The target is the phosphorelay protein LuxU from Vibrio.

Target sequence: MAESYLELTKLEQLKVQVGEAMFPTLLGLFKQELNEYREQLVGGDAEQIGRICHAIKGSAPSFGAKPLTQLATEMDLLFKSGRKEELQQQVPQLLEMLSNTEQGVNKLL

Starting antibody Fv, with the heavy and light chains each numbered sequentially: VH: EVQLVESGGGLVKPGGSLRLSCAASGFDFGDYYMSWVRQTPEKRLEWVATIRRFDDKKYFPDSVQGRFTISRDNAKNSLYLQMNSLRAEDTAVYYCARGGGNSPTYGMHSWGQGTTVTVSS VL: DIVMTQTPLSLSVTPGQPASISCKSSQSLLNNGVYNALNWYLQKPGQSPQLLIYLAQYRASGVPDRFSGSGSGTDFTLKISRVEAEDVGVYYCLQTLQYPLTFGGGTKVEIK

The two are predicted to dock like this:
């Protein structure tokens, strides 16, 4: 389950790059971000959702969160294309992806 | 380069109101937590307000809750502090601060020069 | 509310000598068992506060390596291995674990 939401080779690369002391700290901070996004997406308007998706695109790849990154990229494109109803329709899937990614992070902590 | 410039301070009588502004540049303003921190004449630092990135959820200590309001205008890259029902203990230098990274947990990484508020009869 | 207690209130140091400042919290600042939400600031005379250390132990950009932070849970220390004239000012700790965000009372560092 963690393997399907987090690419372990990317996580090992991050661990080597930042060192063993910093790596758990970065994972904990990433977990905090994922939790915050779920709270913010409830009742968010299209601009808020778009900004969150852009933020996910920027941070999630470093943690190997490939399915989350792919979904956020698709949703960012919907936002930039002005397709606000379609963007809103994807929020339940994004919430589920955030939860599953966080569960994967929890198994590594 | 991150820049934060506060304005709007001045002398006001107890019970009065004042609106502080913070002009921001050098970063994507709506993507950051923004805070107001004040420094008393005794040089103590006191957190006053935070506005959360993306959804503008607002946080205040009990000492200012109900009297102060924080807001921002992302189109103008400006942060505001509306202060009502001012008291002598609100006398301070007010700093605008940007959070580090994506979370207030990283602390306040960039600070303005401050603007002085004096509440006196 | 988390109460932050700094000691000493002031510190007079001969240039080139070490300095140590303590910050104690009324509750643990350790988040998720992995990091401490404790930050250190220096306010030099006539200036705004500036970040020195974040998450108890990491130096902010441009901060010299003579500054180090340590501690976990409720007890935190900022050390200056060799105090220089430019290190004069007031040092503050700040907890960012939970609202309200709270500062320590400050420690004034002077040169003898």
């Amino acid at each position: 389950m963690a393997e399907s939401y987090l690419e372990l080779t990317k996580l090992e690369q991050l661990k080597v790059q930042v060192g063993e002391a910093m790596f758990p700290t970065l994972l904990g901070l990433f977990k905090q971000e994922l939790n915050e996004y779920r709270e913010q997406l409830v009742g968010g308007d299209a601009e808020q959702i778009g900004r969150i998706c852009h933020a996910i695109k920027g941070s999630a790849p470093s943690f190997g969160a490939k399915p989350l990154t792919q979904l956020a990229t698709e949703m960012d494109l919907l936002f930039k294309s002005g397709r606000k109803e379609e963007l809103q329709q994807q929020v339940p899937q994004l919430l589920e992806m955030l939860s599953n990614t966080e569960q994967g992070v929890n198994k590594l902590l | 380069e991150v820049q934060l410039v506060e304005s709007g301070g001045g002398l006001v009588k107890p019970g009065g109101s004042l609106r502080l502004s913070c002009a921001a540049s050098g970063f994507d303003f709506g993507d950051y937590y923004m805070s107001w921190v004040r420094q008393t004449p005794e040089k103590r630092l006191e957190w006053v307000a935070t506005i959360r990135r993306f959804d503008d959820k607002k946080y205040f200590p009990d000492s200012v809750q109900g009297r102060f309001t924080i807001s921002r205008d992302n189109a103008k890259n400006s942060l505001y502090l509306q202060m009502n029902s001012l008291r002598a203990e609100d006398t301070a230098v007010y700093y605008c601060a940007r959070g580090g990274g994506n979370s207030p947990t990283y602390g306040m990484h960039s600070w303005g020069q401050g603007t002085t508020v004096t509440v006196s009869s | 509310d988390i109460v932050m207690t700094q000691t000493p209130l002031s510190l007079s140091v001969t240039p080139g000598q070490p300095a140590s400042i303590s910050c104690k919290s009324s509750q643990s600042l350790l988040n998720n068992g992995v990091y401490n939400a404790l930050n250190w600031y220096l306010q030099k005379p006539g200036q705004s506060p500036q970040l020195l250390i974040y998450l108890a132990q990491y130096r902010a950009s441009g901060v010299p390596d003579r500054f180090s932070g340590s501690g976990s849970g409720t007890d935190f220390t900022l050390k200056i291995s060799r105090v220089e004239a430019e290190d004069v000012g007031v040092y503050y700790c700040l907890q960012t674990l939970q609202y309200p965000l709270t500062f320590g009372g400050g420690t004034k560092v002077e040169i003898k």

Every structure and binding outcome here comes from prediction rather than from measurement.

## Trial 1

Q: What follows from heavy D to T at position 28 and Y to F at 106, with light V to Y at 34 and Y to F at 35?

A: The variant scores far below the starting design. In CDR-L1, light 34 trades target P24 for G28 and K31, while light F35 loses the hydrogen bond to target Q32 and packs only against L29. Added bulk at light 34 may displace the loop. Heavy 106 keeps target L29, and heavy 28 has no steady contact either way.

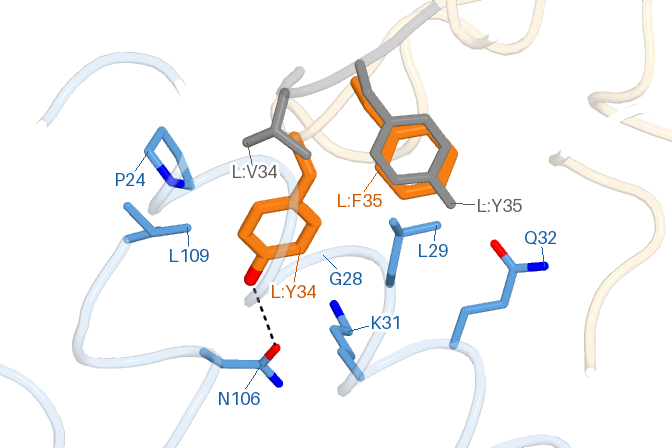
Light V to Y at 34 and Y to F at 35 near target P24, G28 and Q32, with old side chains gray, new ones orange and target residues blue. Only one of the repeated predictions is pictured each time, with dashes for its possible hydrogen bonds; the description keeps to bonds found in a majority of the models.

## Trial 2

Q: How do heavy Y to V at position 106 and light L to Y at 55 fare?

A: They score level with the running best, still the starting design. The small valine in CDR-H3 lets go of target L29, but the new CDR-L2 tyrosine packs against it, perhaps compensating. Heavy N102 also loses target E33.

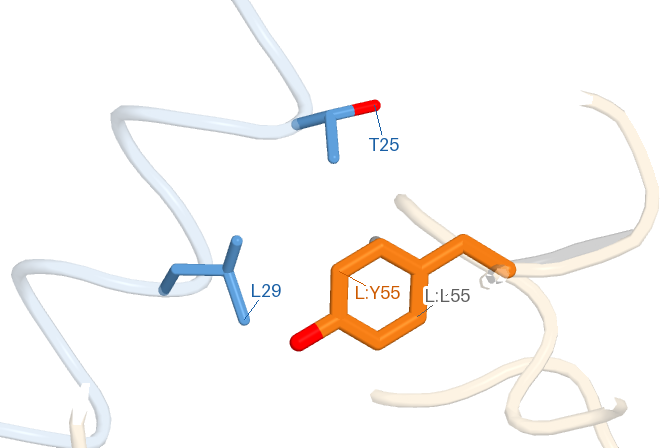
Light L to Y at 55 beside target T25 and L29.

## Trial 3

Q: What about heavy D to E at position 31 and T to S at 105?

A: The calculation strongly disfavors them. Glutamate keeps the charge in CDR-H1 but is longer, and the salt bridge to target R51 disappears. Heavy 105 loses its faint contact with target L29 and Q32. Either edit could contribute.

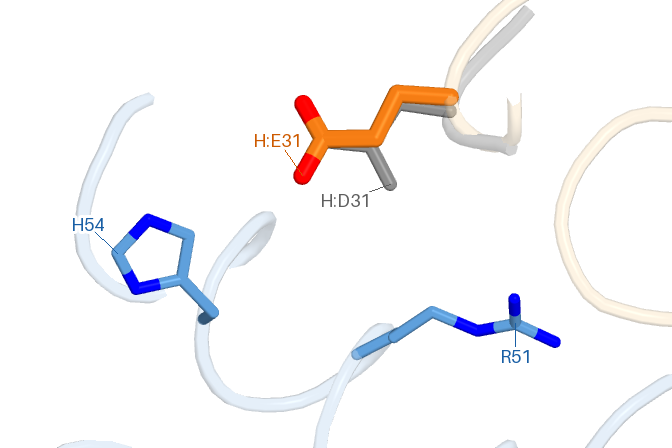
Heavy D to E at 31 beside target R51 and H54.

## Trial 4

Q: In CDR-H3, what comes of heavy P to L at position 104 and T to N at 105?

A: This pair outperforms the start in silico and becomes the running best. Where threonine only grazed the target, the amide of heavy N105 hydrogen-bonds to target Q32. Heavy 104 makes no steady contact before or after, though removing proline may loosen the loop.

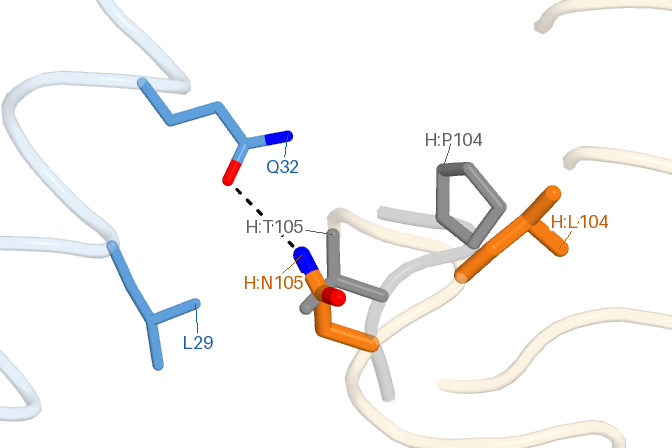
Heavy P to L at 104 and T to N at 105 near target L29 and Q32.

## Trial 5

Q: How does the loop take heavy N to D at position 102 and S to D at 103?

A: The variant scores far below the running best, with no reliable binding pose. Heavy N102 was brushing target E33, and heavy S103 had no steady partner. New negative charges so near a glutamate plausibly repel it.

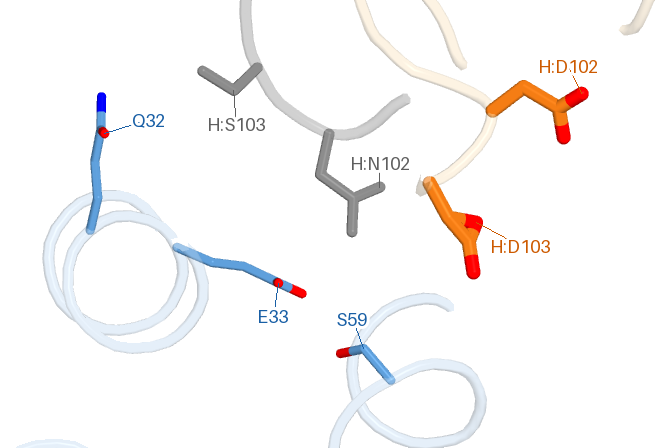
Heavy N to D at 102 and S to D at 103, overlaid on the earlier pose near target Q32 and E33.

## Trial 6

Q: What happens with heavy Y to R at position 33 and light Y to K at 58?

A: The design underperforms in silico. In CDR-H1, a hydrogen bond to target E36 becomes a salt bridge. In CDR-L2, lysine packs on target M22 as tyrosine did, and elsewhere light N31 gains a hydrogen bond to target Q32. These contacts do not explain the decline.

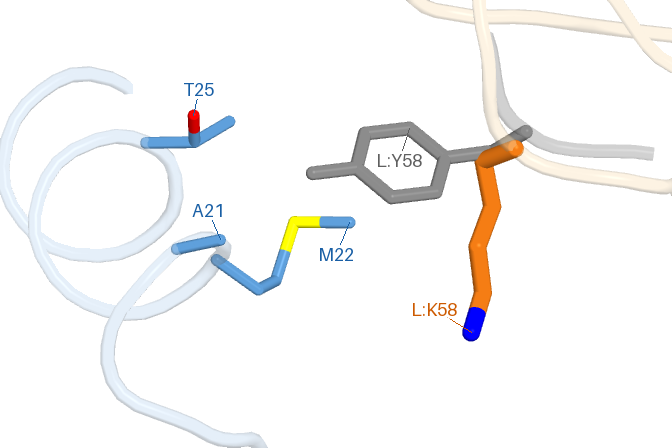
Light Y to K at 58 beside target A21, M22 and T25.

## Trial 7

Q: How does heavy N to L at position 102 fare alongside light N to D at 32, Y to F at 35 and A to S at 37?

A: The calculation favors the set, which becomes the running best. Heavy L102 packs against target E33, and light D32 turns a glancing contact into a salt bridge with target K31. Light F35 gives up the hydrogen bond to target Q32 but still covers T25, G28 and L29. Light V34 loosens from target P24, and light 37 stays out of contact. The new packing and charge pairing may outweigh the losses.

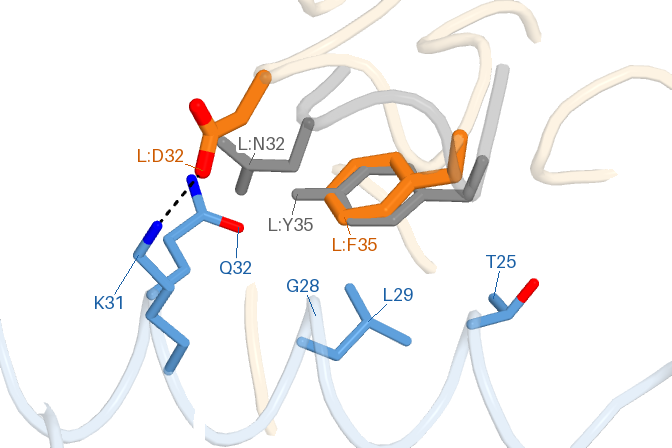
Light N to D at 32 and Y to F at 35 with target G28, L29, K31 and Q32.

## Trial 8

Q: What results from heavy D to W at position 31 and light L to G at 55?

A: They underperform badly in silico, and the model cannot confidently place the antibody. Bulky tryptophan replaces a salt-bridge partner of target R51, while glycine removes a side chain skimming target T25 and L29. Crowding or a cavity could be responsible.

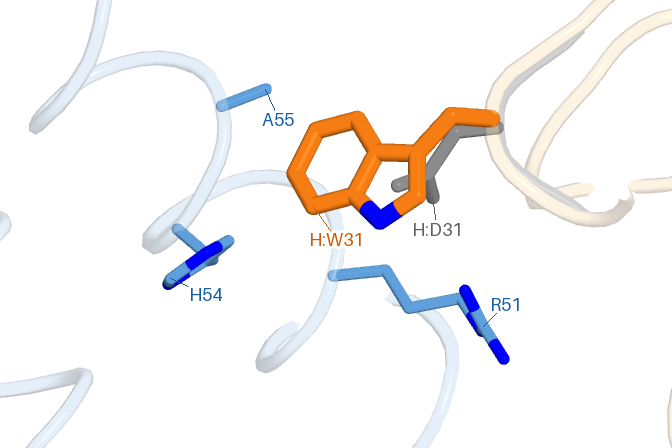
Heavy D to W at 31, overlaid on the earlier pose near target R51, H54 and A55.

## Trial 9

Q: Where do heavy R to Q at position 52 and light D to L at 32 leave the design?

A: It scores far below the running best. In CDR-H2, glutamine forfeits the salt bridge to target E39 and only grazes E36 and Q40. Nearby, heavy K57 loses target E39 and heavy D55 its hydrogen bond to target Q40. Light L32 packs on target G28 but cannot pair with K31. Losing charge pairs on both chains is the likely cost.

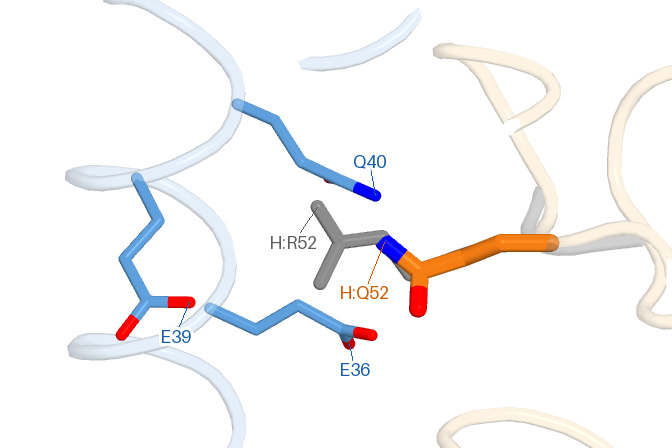
Heavy R to Q at 52 beside target E36, E39 and Q40.

## Trial 10

Q: What of heavy D to R at position 31 and F to V at 54, with light V to Q at 34 and Y to E at 58?

A: The calculation heavily disfavors them and finds no dependable pose. Arginine puts a positive charge by target R51, and valine removes the CDR-H2 ring that lay against target Q40, R51, I52 and A55. Light 58 brings charge to the greasy target M22, while light 34 had only slight contacts. No single cause can be isolated.

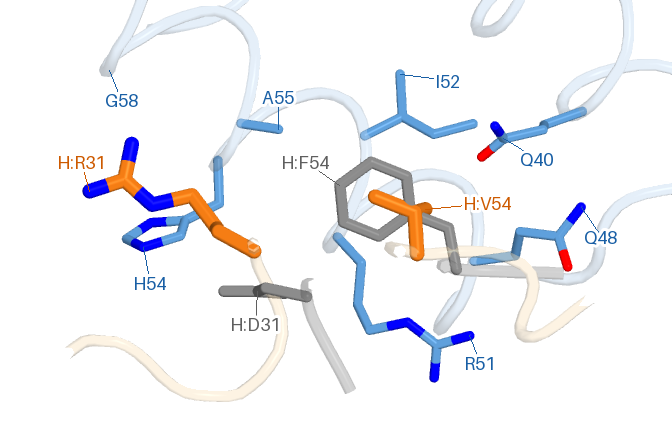
Heavy D to R at 31 and F to V at 54 near target Q40, R51, I52 and A55.

## Trial 11

Q: What is the effect of heavy D to S at position 31 and Y to R at 106?

A: The variant roughly ties the running best, which is kept. Serine drops the salt bridge to target R51, and arginine only brushes target L26 and L29, where tyrosine packed on L29. Both contacts appear dispensable here, so the earlier trouble at heavy 31 may reflect larger side chains or the accompanying edits.

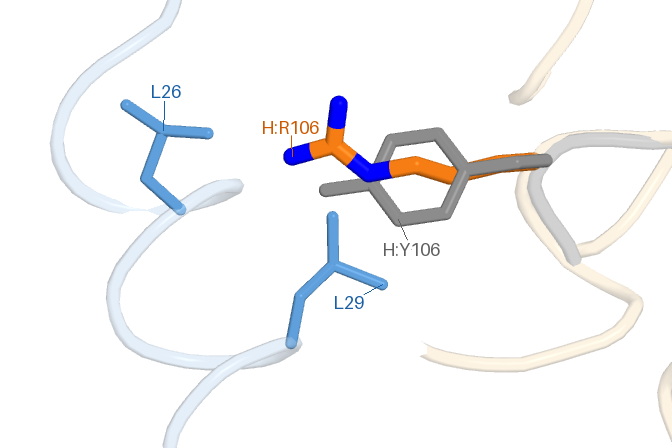
Heavy Y to R at 106 beside target L26 and L29.

## Trial 12

Q: How do heavy R to N at position 53 and light Y to F at 58 compare?

A: They score far below the running best, leaving the pose uncertain. Heavy R53 made a backbone hydrogen bond to target Q40, and in the starting design also bonded to E36 and Y37. Light 58 keeps a ring suited to target M22, so losing the long, positive arginine seems the likelier cause.

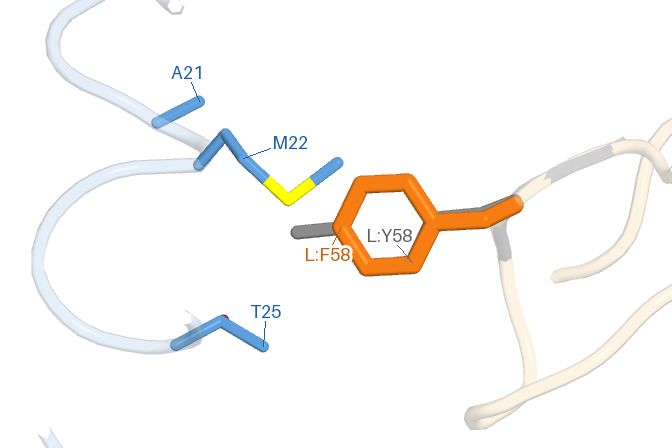
Light Y to F at 58, overlaid on the earlier pose near target A21, M22 and T25.

## Trial 13

Q: What follows from heavy R to Y at position 53, F to L at 54 and Y to S at 106, plus light Y to I at 58?

A: The set underperforms severely in silico, without a trustworthy pose. It strips the rings that met target L29 and M22, and alters both heavy 53 and 54 beside target Q40. Since heavy 106 has tolerated other edits, CDR-H2 is a stronger suspect.

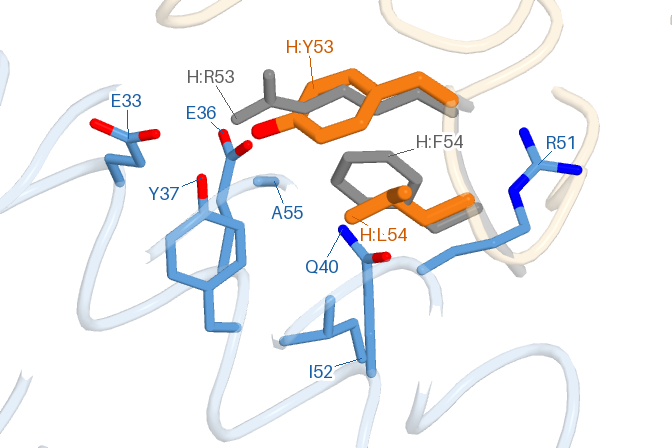
Heavy R to Y at 53 and F to L at 54 near target E36, Y37, Q40 and I52.

## Trial 14

Q: What comes of heavy Y to K at position 33, with light N to S at 31, F to Y at 35 and Y to Q at 58?

A: The calculation has no clear preference, so the running best stands. Light Y35 regains its hydrogen bond to target Q32, but heavy N105 loses its own and light 31 withdraws. Heavy K33 merely grazes target E36, while light Q58 still packs on target M22. At target R51, a backbone hydrogen bond from heavy G30 replaces a salt bridge from heavy D28. Gains and losses seem to cancel.

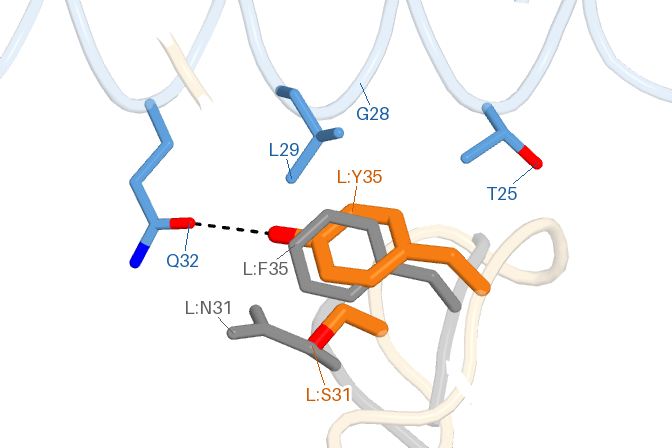
Light F to Y at 35 and N to S at 31 with target T25, G28, L29 and Q32.

## Trial 15

Q: How do heavy R to Y at position 52, F to V at 54, D to L at 55 and L to R at 102 fare?

A: They are strongly disfavored by the calculation, and no convincing pose emerges. The edits remove side chains that paired with target E39, packed around I52, hydrogen-bonded to Q40 and leaned on E33. So much change probably undoes the fit of CDR-H2.

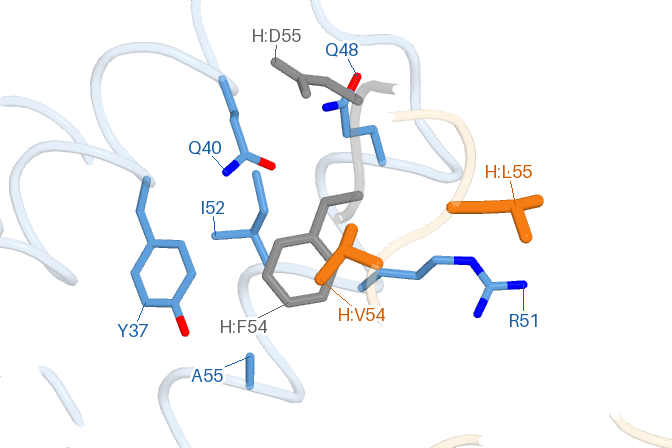
Heavy F to V at 54 and D to L at 55 near target Q40, R51, I52 and A55.

## Trial 16

Q: What happens with heavy F to Y at position 54 and D to M at 55?

A: The pair scores far below the running best and has no settled pose. Tyrosine's hydroxyl may not fit where phenylalanine met target I52 and A55, and methionine cannot replace aspartate's hydrogen bond to target Q40. The two effects cannot be separated.

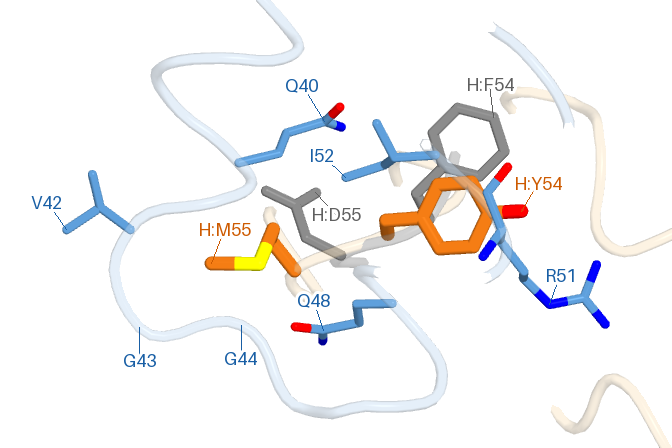
Heavy F to Y at 54 and D to M at 55, overlaid on the earlier pose near target Q40, R51 and I52.

## Trial 17

Q: What results from heavy S to G at position 103 and light L to F at 97?

A: The variant outperforms the running best in silico and replaces it. Heavy 103 loses a faint contact with target Q32, and light 97, in CDR-L3, has no steady contact before or after. Elsewhere, light N31 gains a hydrogen bond to target Q32, and light D32 packs against target K31 and L109. The benefit is probably indirect, through loop positioning.

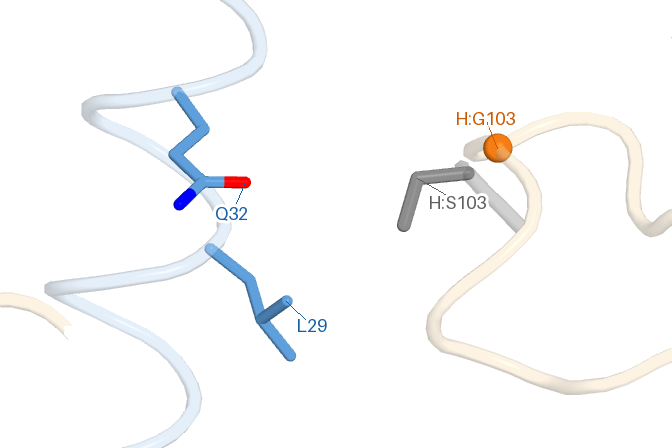
Heavy S to G at 103 near target L29 and Q32.

## What the target wants

The overall best carries the edits of trials 4, 7 and 17 and scores far above the start, with a confidently predicted interface.

Final sequence: VH: EVQLVESGGGLVKPGGSLRLSCAASGFDFGDYYMSWVRQTPEKRLEWVATIRRFDDKKYFPDSVQGRFTISRDNAKNSLYLQMNSLRAEDTAVYYCARGGGLGLNYGMHSWGQGTTVTVSS VL: DIVMTQTPLSLSVTPGQPASISCKSSQSLLNDGVFNSLNWYLQKPGQSPQLLIYLAQYRASGVPDRFSGSGSGTDFTLKISRVEAEDVGVYYCLQTFQYPLTFGGGTKVEIK

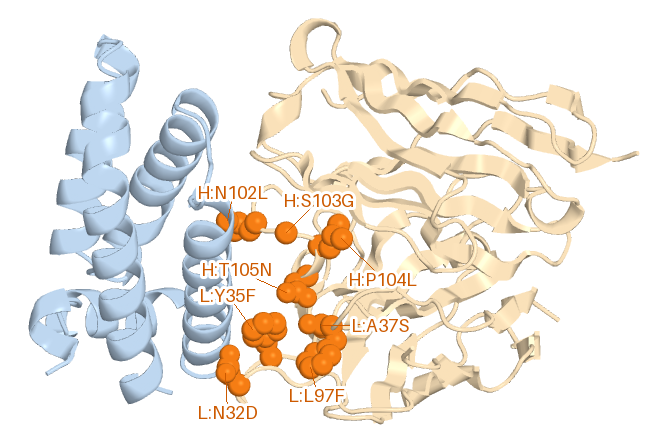
The final complex, with the target pale blue, the binder pale orange and side chains that differ from the start as orange spheres.

The predictions favor keeping CDR-H2 intact: positive heavy R52, R53 and K57 facing target E36 and E39, heavy F54 against target R51, I52 and A55, and heavy D55 bonding to target Q40. Every variant editing this loop falls far behind, though none changes just one residue.

Along target T25 to E33, they favor a ring at light 35, an acid at light 32 for target K31, amides at heavy 105 and light 31 for target Q32, and leucine at heavy 102 against target E33. Heavy 106 and light 58 appear more forgiving.

Short acids at heavy 28 and 31 complement target R51, though serine is tolerated at heavy 31. The predictions argue against larger side chains at heavy 31 or light 34, negative charge at heavy 102 and 103, and giving up the charge pairs with target E39 and K31 together.